# Side-chain edits in a minibinder against an Enterococcus helix-turn-helix protein

The target is a helix-turn-helix domain-containing protein from Enterococcus, possibly represented here by a single domain.

Target sequence: MVNKNEQNKIIVNRILELMNERNLNINQLAKLSNIRQSTVSNIFNAGNIPTIPTLIMICEGLEITLHDFFDIEEYNKKEALLQASDR

Starting binder sequence: SPRYVPVLKKLLREQYGIDPMDLTATEFSKMYAKVNELRAQYPGERVDSEEELLAFLKRRTPEDPEFLELVRRARERIAQ

Folding the sequences together gives this model.
């Protein structure tokens, strides 16, 4: 039962990171993703974890693939360990 | 190196009978993290394509109780 909220935080933080890189707010992302503004806002305000279909639509709005979404250090433990040893 | 997201989607459909579209992002991300960890445990195996990665995961995920538990929990939730 360890850290059941850790993956939720990683998902939410990744969406936020991608929005910030593109200077997008919640309303803009929802429009680009063709989903309701409330769907996007509830990810941040209510802790709603999107389904894969919703995440795919968000990725389309961000102009990335689902692969690109998950291509981060939090999911690649071996690569993260190597980077930590290089400091 | 091969892309893990398309391969994981194919693995779930073909071997585990799970439509990835029925998963939450968290369920998929846990499975994604686990298959990356599992691949790292076999550095001597050559995996240079999506097809080779799929074959590797088809052989090795049935041997990993943690991956099987992720599948079991997802099936249970989907059935609710």

All structures and outcomes here are computed predictions, with nothing measured in a laboratory.

## 1. V5→T

The starting design is the first reference, and each variant is made from and compared with the best design so far. Binder V5, in helix 1, rests against target L66, H67 and F70. The edit to threonine exchanges one methyl group for a hydroxyl.

Computed binding goes down sharply, and valine stays. The variant cannot be placed reliably on the target, so its contacts are unknown. Since the two side chains are nearly the same size, the likely cause is polarity: a hydroxyl is costly to bury against leucine and phenylalanine.

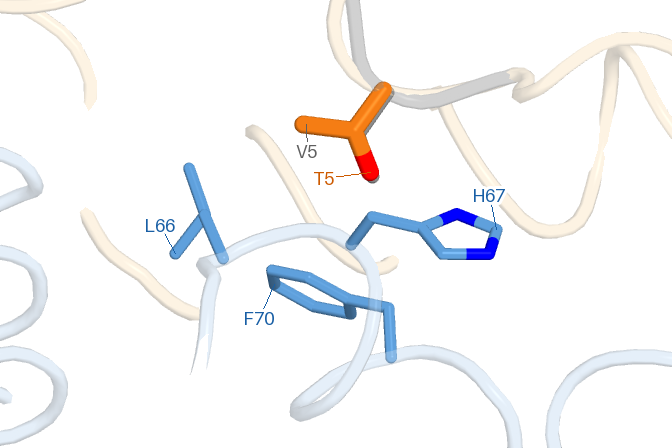
Binder V5→T is laid onto the reference pose, with the old side chain in gray, the new one in orange and target L66, H67 and F70 in blue. In every panel, a dashed line is a polar contact in that particular model; only those that persist from model to model count as bonds in the text.

## 2. L23→G

Binder L23 lies in a loop, where its backbone forms a hydrogen bond with the backbone of target I52. Glycine removes the side chain altogether.

The result is a large predicted loss, and the reference stands. No dependable binding arrangement emerges. Glycine has the atoms needed for the same hydrogen bond, but its flexibility may keep the loop from holding them in position.

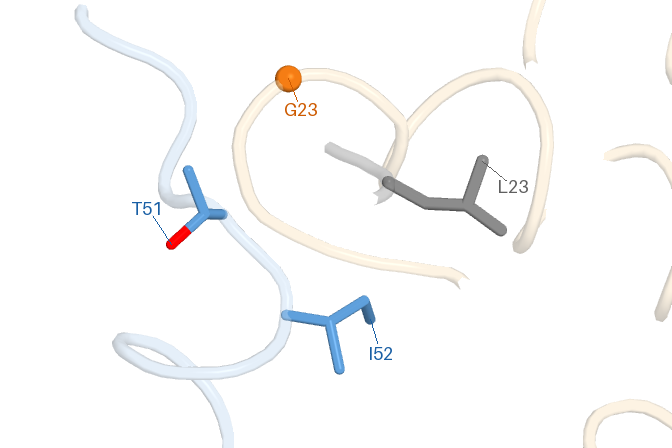
Binder L23→G is overlaid on the reference pose beside target T51 and I52.

## 3. N36→M

In binder helix 2, N36 only grazes target Y75. Methionine replaces its short amide with a longer, nonpolar chain.

Predicted binding is essentially unchanged, and the edit is not kept. M36 reaches target E79, while binder A40 loses contact with target K78. A nonpolar chain offers little to a carboxylate, so the extra reach probably just trades one modest contact for another.

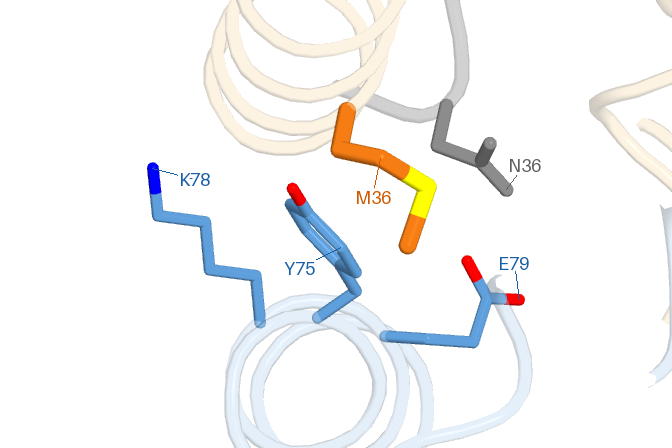
Binder N36→M is shown with target Y75, K78 and E79.

## 4. A25→L

Binder A25, in helix 2, sits against target I11 and P50 and shares a backbone hydrogen bond with P50. Leucine puts a branched hydrocarbon in place of its methyl group.

This variant is expected to be a weaker binder, so alanine remains. Its position on the target is too uncertain for new contacts to be assigned. The two backbones approach closely here, and a larger side chain plausibly forces them apart.

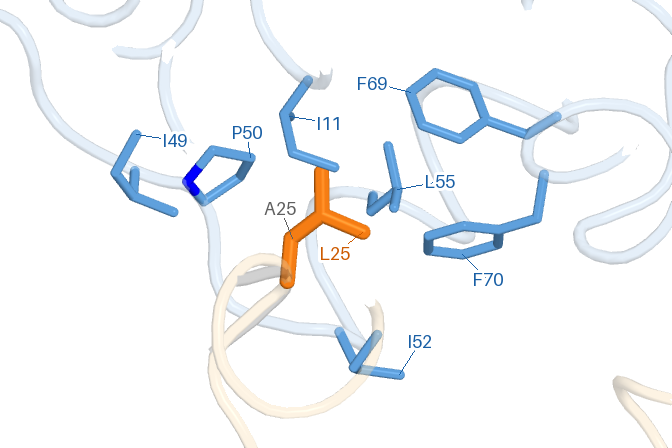
Binder A25→L is laid onto the reference pose among target residues including I11, P50, I52 and F70.

## 5. N36→R

Binder N36, with its glancing contact to target Y75, now becomes arginine, which is long and positively charged.

Computed binding goes up markedly, and this variant becomes the reference. R36 lies against target Y75 and N76, hydrogen-bonds to N76 and forms a salt bridge with E79. Binder A40 again loses target K78. Methionine also reaches E79 but brings no benefit, which suggests that the gain comes from combining length with a complementary charge and hydrogen-bond donors.

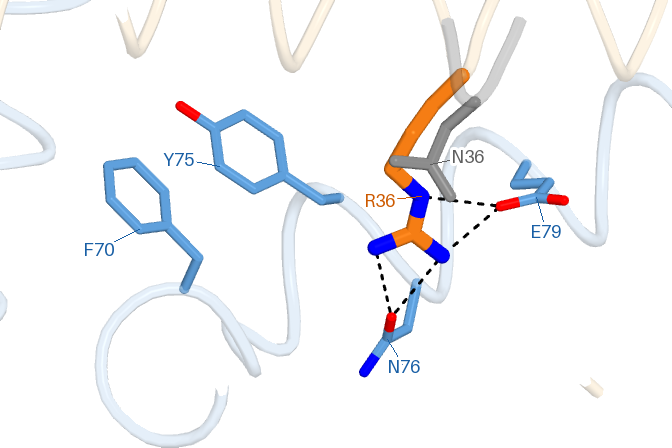
Binder N36→R appears with target F70, Y75, N76 and E79.

## 6. S29→A

Binder S29, in helix 2, hydrogen-bonds to target Q7 and Y75 and touches I11 and F70. The edit to alanine deletes its hydroxyl.

The edit is predicted to improve binding and joins R36 in the reference. A29 keeps the contact with target F70, and binder T26 now meets target I49. The serine's hydrogen bonds may not repay the cost of stripping water from a hydroxyl in partly nonpolar surroundings. Alanine also favors a helical backbone, which could steady this face of the binder.

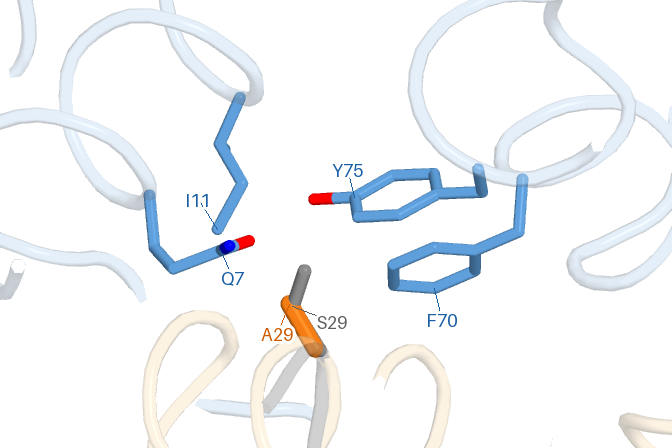
Target Q7, I11, F70 and Y75 are drawn around binder S29→A.

## 7. K30→Q

Next along helix 2, binder K30 lies against target K4 and Q7. Glutamine substitutes a neutral amide for its charged amine.

A large predicted gain follows, and Q30 is carried forward with A29 and R36. It hydrogen-bonds to the backbone of target V2 and contacts V2 and K4. Binder A33 and K34 also meet V2, and binder E66 bonds to the backbone of target M1, although binder T26 leaves target I49. Removing a positive charge beside K4 while supplying a backbone partner probably lets the target's N-terminal segment settle against the binder.

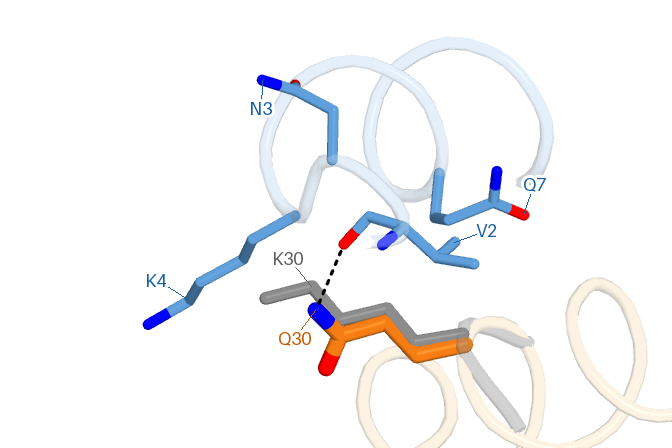
Binder K30→Q is shown beside target V2, N3, K4 and Q7.

## 8. R3→G

Binder R3, in the loop before helix 1, leans on target H67. This variant has glycine there.

It is expected to be a much weaker binder, and the reference keeps arginine. G3 hardly reaches H67. A new hydrogen bond from binder Y4 to target E79 and a contact between binder Q30 and target Q7 do not compensate. Lost packing against the histidine is a likely cause, perhaps compounded by a looser loop.

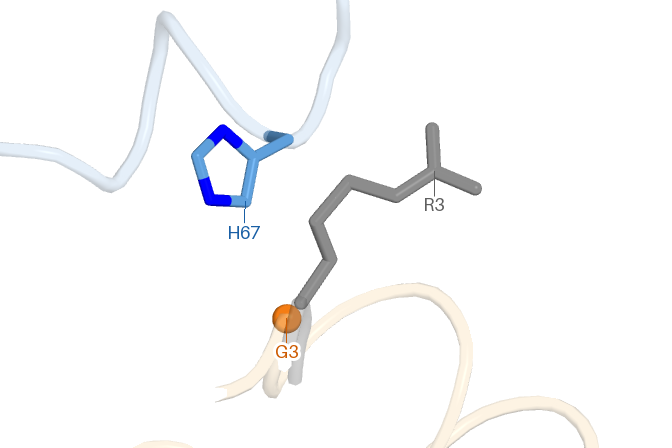
Binder R3→G is drawn with target H67.

## 9. E37→Y

Binder E37, in helix 2, forms a salt bridge with target K78. Tyrosine replaces the carboxylate with a bulky, neutral ring.

The edit is predicted to impair binding severely and is set aside. Y37 rests on target L82, and the salt bridge is gone. Farther away, binder Q30 gives up its hydrogen bond and packing with target V2 and touches Q7 instead, while binder A29 loses Q7 and binder A25 gains target I11. Accommodating the rigid ring may disturb the hold on the target's N-terminus, which could matter more than the missing charge pair.

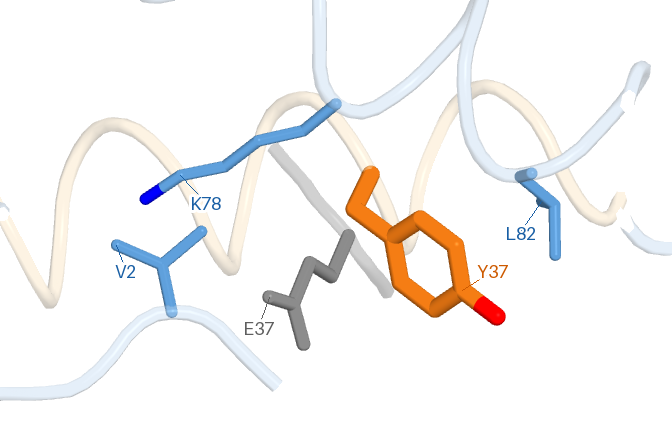
Binder E37→Y appears with target V2, K78 and L82.

## 10. K9→Y

In helix 1, binder K9 makes only marginal contact with target L66. The edit introduces an aromatic tyrosine.

Computed binding holds about level, leaving the reference as it is. Y9 brushes target I52, I56 and L66 without seating firmly on any of them. Nonpolar neighbors apparently add little unless the ring fits closely against them.

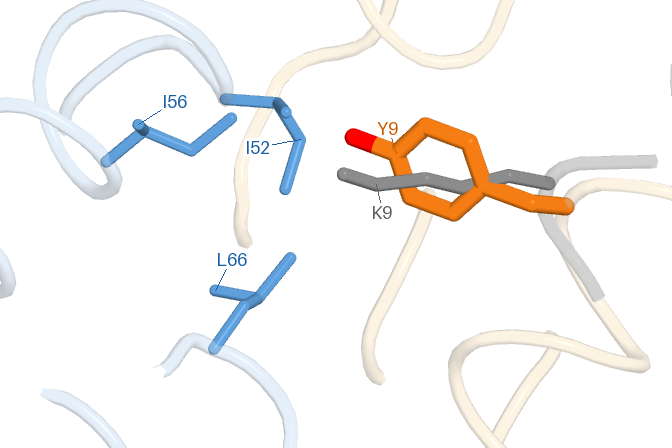
Binder K9→Y is shown near target I52, I56 and L66.

## 11. E66→V

Binder E66, in helix 4, touches target M1 and hydrogen-bonds to the backbone of M1 and V2. Its replacement, valine, is shorter and nonpolar.

There is no appreciable predicted change, and E66 is retained. V66 loses both hydrogen bonds and only skims M1, from which binder E69 and L70 also separate. Meanwhile binder Q30 gains packing with target Q7, and binder R36 with target N76. Either these contacts offset the losses, or helix 4 gains little from holding a chain end that is probably mobile.

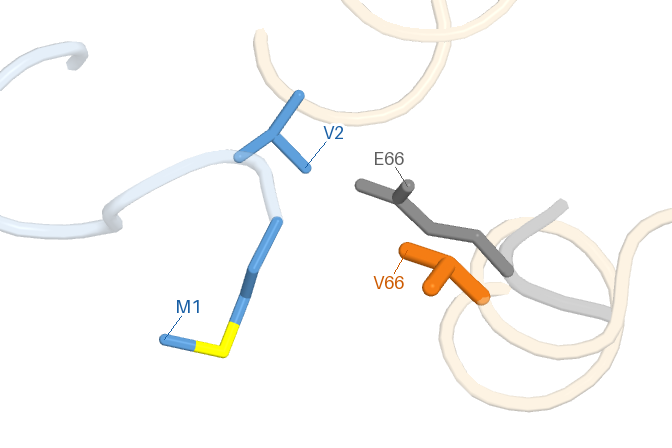
Binder E66→V is drawn beside target M1 and V2.

## 12. L23→N

Binder L23, whose backbone pairs with that of target I52, becomes the polar residue asparagine.

The variant is expected to bind about as well as the reference, which keeps leucine. N23 preserves the backbone hydrogen bond, and binder A40 picks up a contact with target E79. Taken with the glycine result, this suggests that the position depends on backbone geometry more than on a hydrophobic side chain.

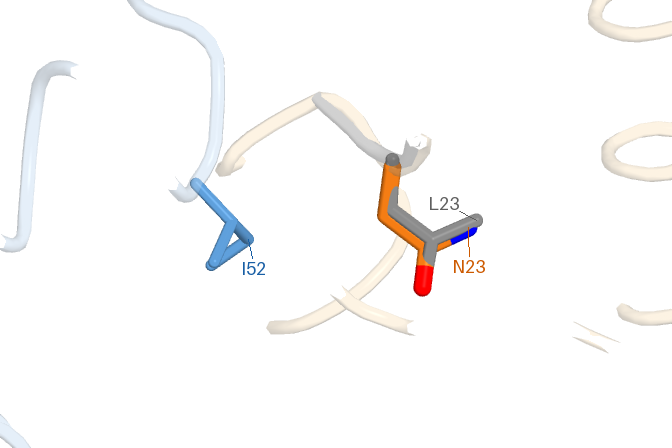
Binder L23→N is shown with target I52.

## 13. Y32→W

Binder Y32, in helix 2, lies against target F70 and Y75 and hydrogen-bonds to the backbone of F70. Tryptophan offers a larger ring system with a differently placed donor.

Computed binding goes down steeply, so tyrosine stays. W32 still touches both aromatic residues but lacks the hydrogen bond. Binder R3, V5 and A25 lose their packing with target H67, F70 and P50, respectively, while binder A25, T26 and A29 gain target I11, Q7 and Y75. Such widespread rearrangement suggests that the larger ring shifts the whole fit, though the effects of added bulk and the lost bond cannot be separated.

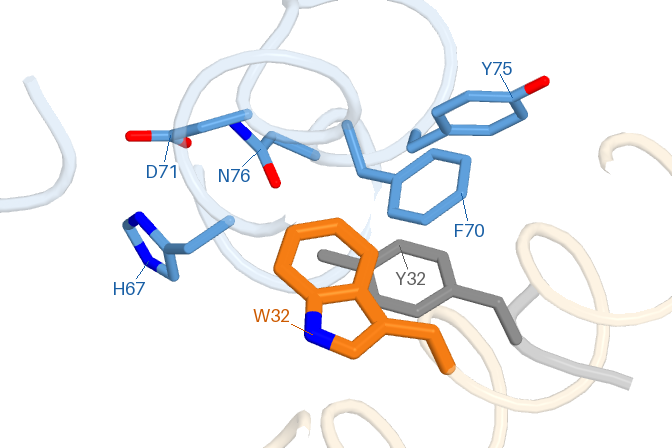
Binder Y32→W appears among target H67, F70, D71, Y75 and N76.

## 14. E37→L

Binder E37, the salt-bridge partner of target K78, is now exchanged for leucine.

Neither a gain nor a loss of any note is predicted, and the edit is not adopted. L37 gives up the salt bridge and settles against target L81 and L82. The charge pair thus seems replaceable by nonpolar packing. Unlike tyrosine, leucine leaves binder Q30 engaged with target V2, supporting the idea that the ring's size or shape causes the earlier loss.

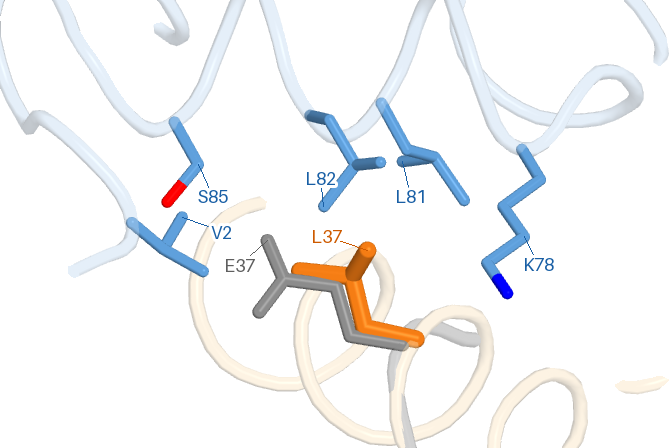
Binder E37→L is drawn with target V2, K78, L81, L82 and S85.

## 15. R3→Y

Binder R3, which rests on target H67, changes to tyrosine, trading a flexible cation for an aromatic ring.

The outcome is a predicted loss, and arginine again remains. Y3 finds no lasting contact with the target. Binder V5, T26 and A29 lose target F70, K4 and Q7, respectively, as binder A25, T26 and A29 gain target I11, Q7 and Y75. Both replacements at this position give up the packing on H67, so arginine's reach and flexibility probably help to secure this edge of the interface.

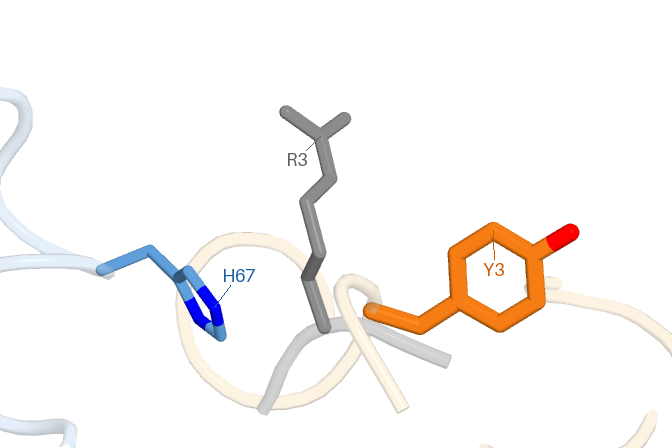
Binder R3→Y is shown alongside target H67.

## 16. A25→M

Binder A25 touches target P50 and pairs with its backbone. Methionine supplies a longer side chain that, unlike leucine, is unbranched.

The edit is predicted to impair binding greatly, and the reference is unchanged. The variant has no trustworthy placement from which to read contacts. With both leucine and methionine disfavored, the simplest inference is that the site lacks room for a large side chain, even a flexible one.

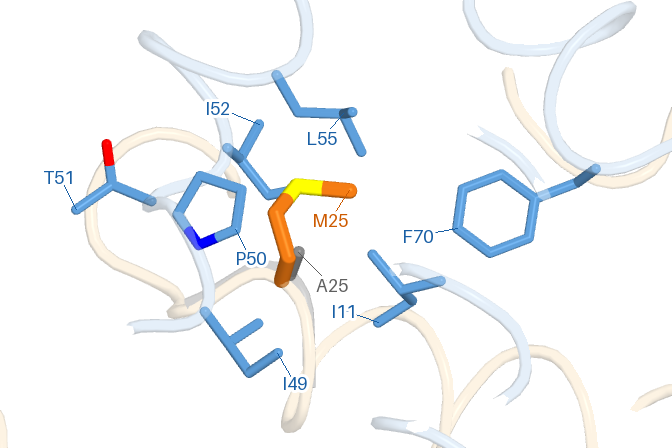
Binder A25→M is overlaid on the reference pose among target residues including I11, P50, I52 and L55.

## The final design and what the target favors

The best design overall carries S29→A/K30→Q/N36→R. It has a confidently modelled interface and is expected to be a much stronger binder than the start.

Final binder sequence: SPRYVPVLKKLLREQYGIDPMDLTATEFAQMYAKVRELRAQYPGERVDSEEELLAFLKRRTPEDPEFLELVRRARERIAQ

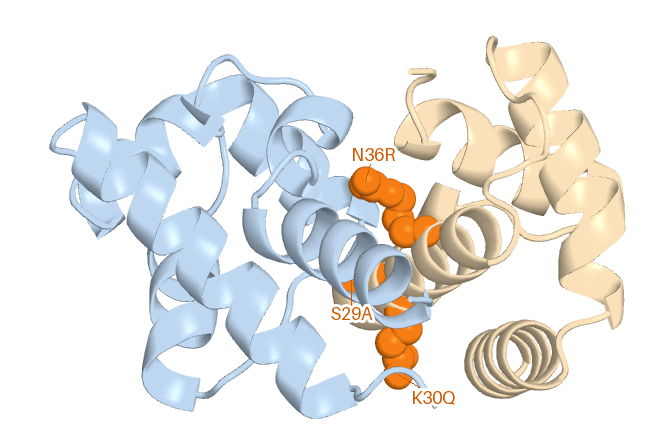
The whole final complex shows the target in pale blue and the binder in pale orange, with side chains that differ from the start as orange spheres.

The predictions favor an interface carried mainly by binder helix 2. They prefer small alanines at position 25, against target P50, and at position 29, against target I11 and F70. Position 30 benefits from a neutral amide that can bond to the backbone of target V2. Position 32 favors tyrosine for packing and hydrogen bonding at target F70, and position 36 a long cation that reaches target N76 and E79.

Outside that helix, the predictions favor arginine at binder position 3 against target H67, nonpolar valine at position 5 against target L66 and F70, and a loop that holds the backbone of position 23 against target I52. Binder M21 and F28 also make nonpolar contacts, but no variant tests them.

Binder K9→Y, L23→N, E37→L and E66→V each leave computed binding about the same, so a visible hydrogen bond or salt bridge is not always essential. The predictions argue against glycine at binder position 3 or 23, a hydroxyl at 5, bulk at 25, tryptophan at 32, and tyrosine at 3 or 37.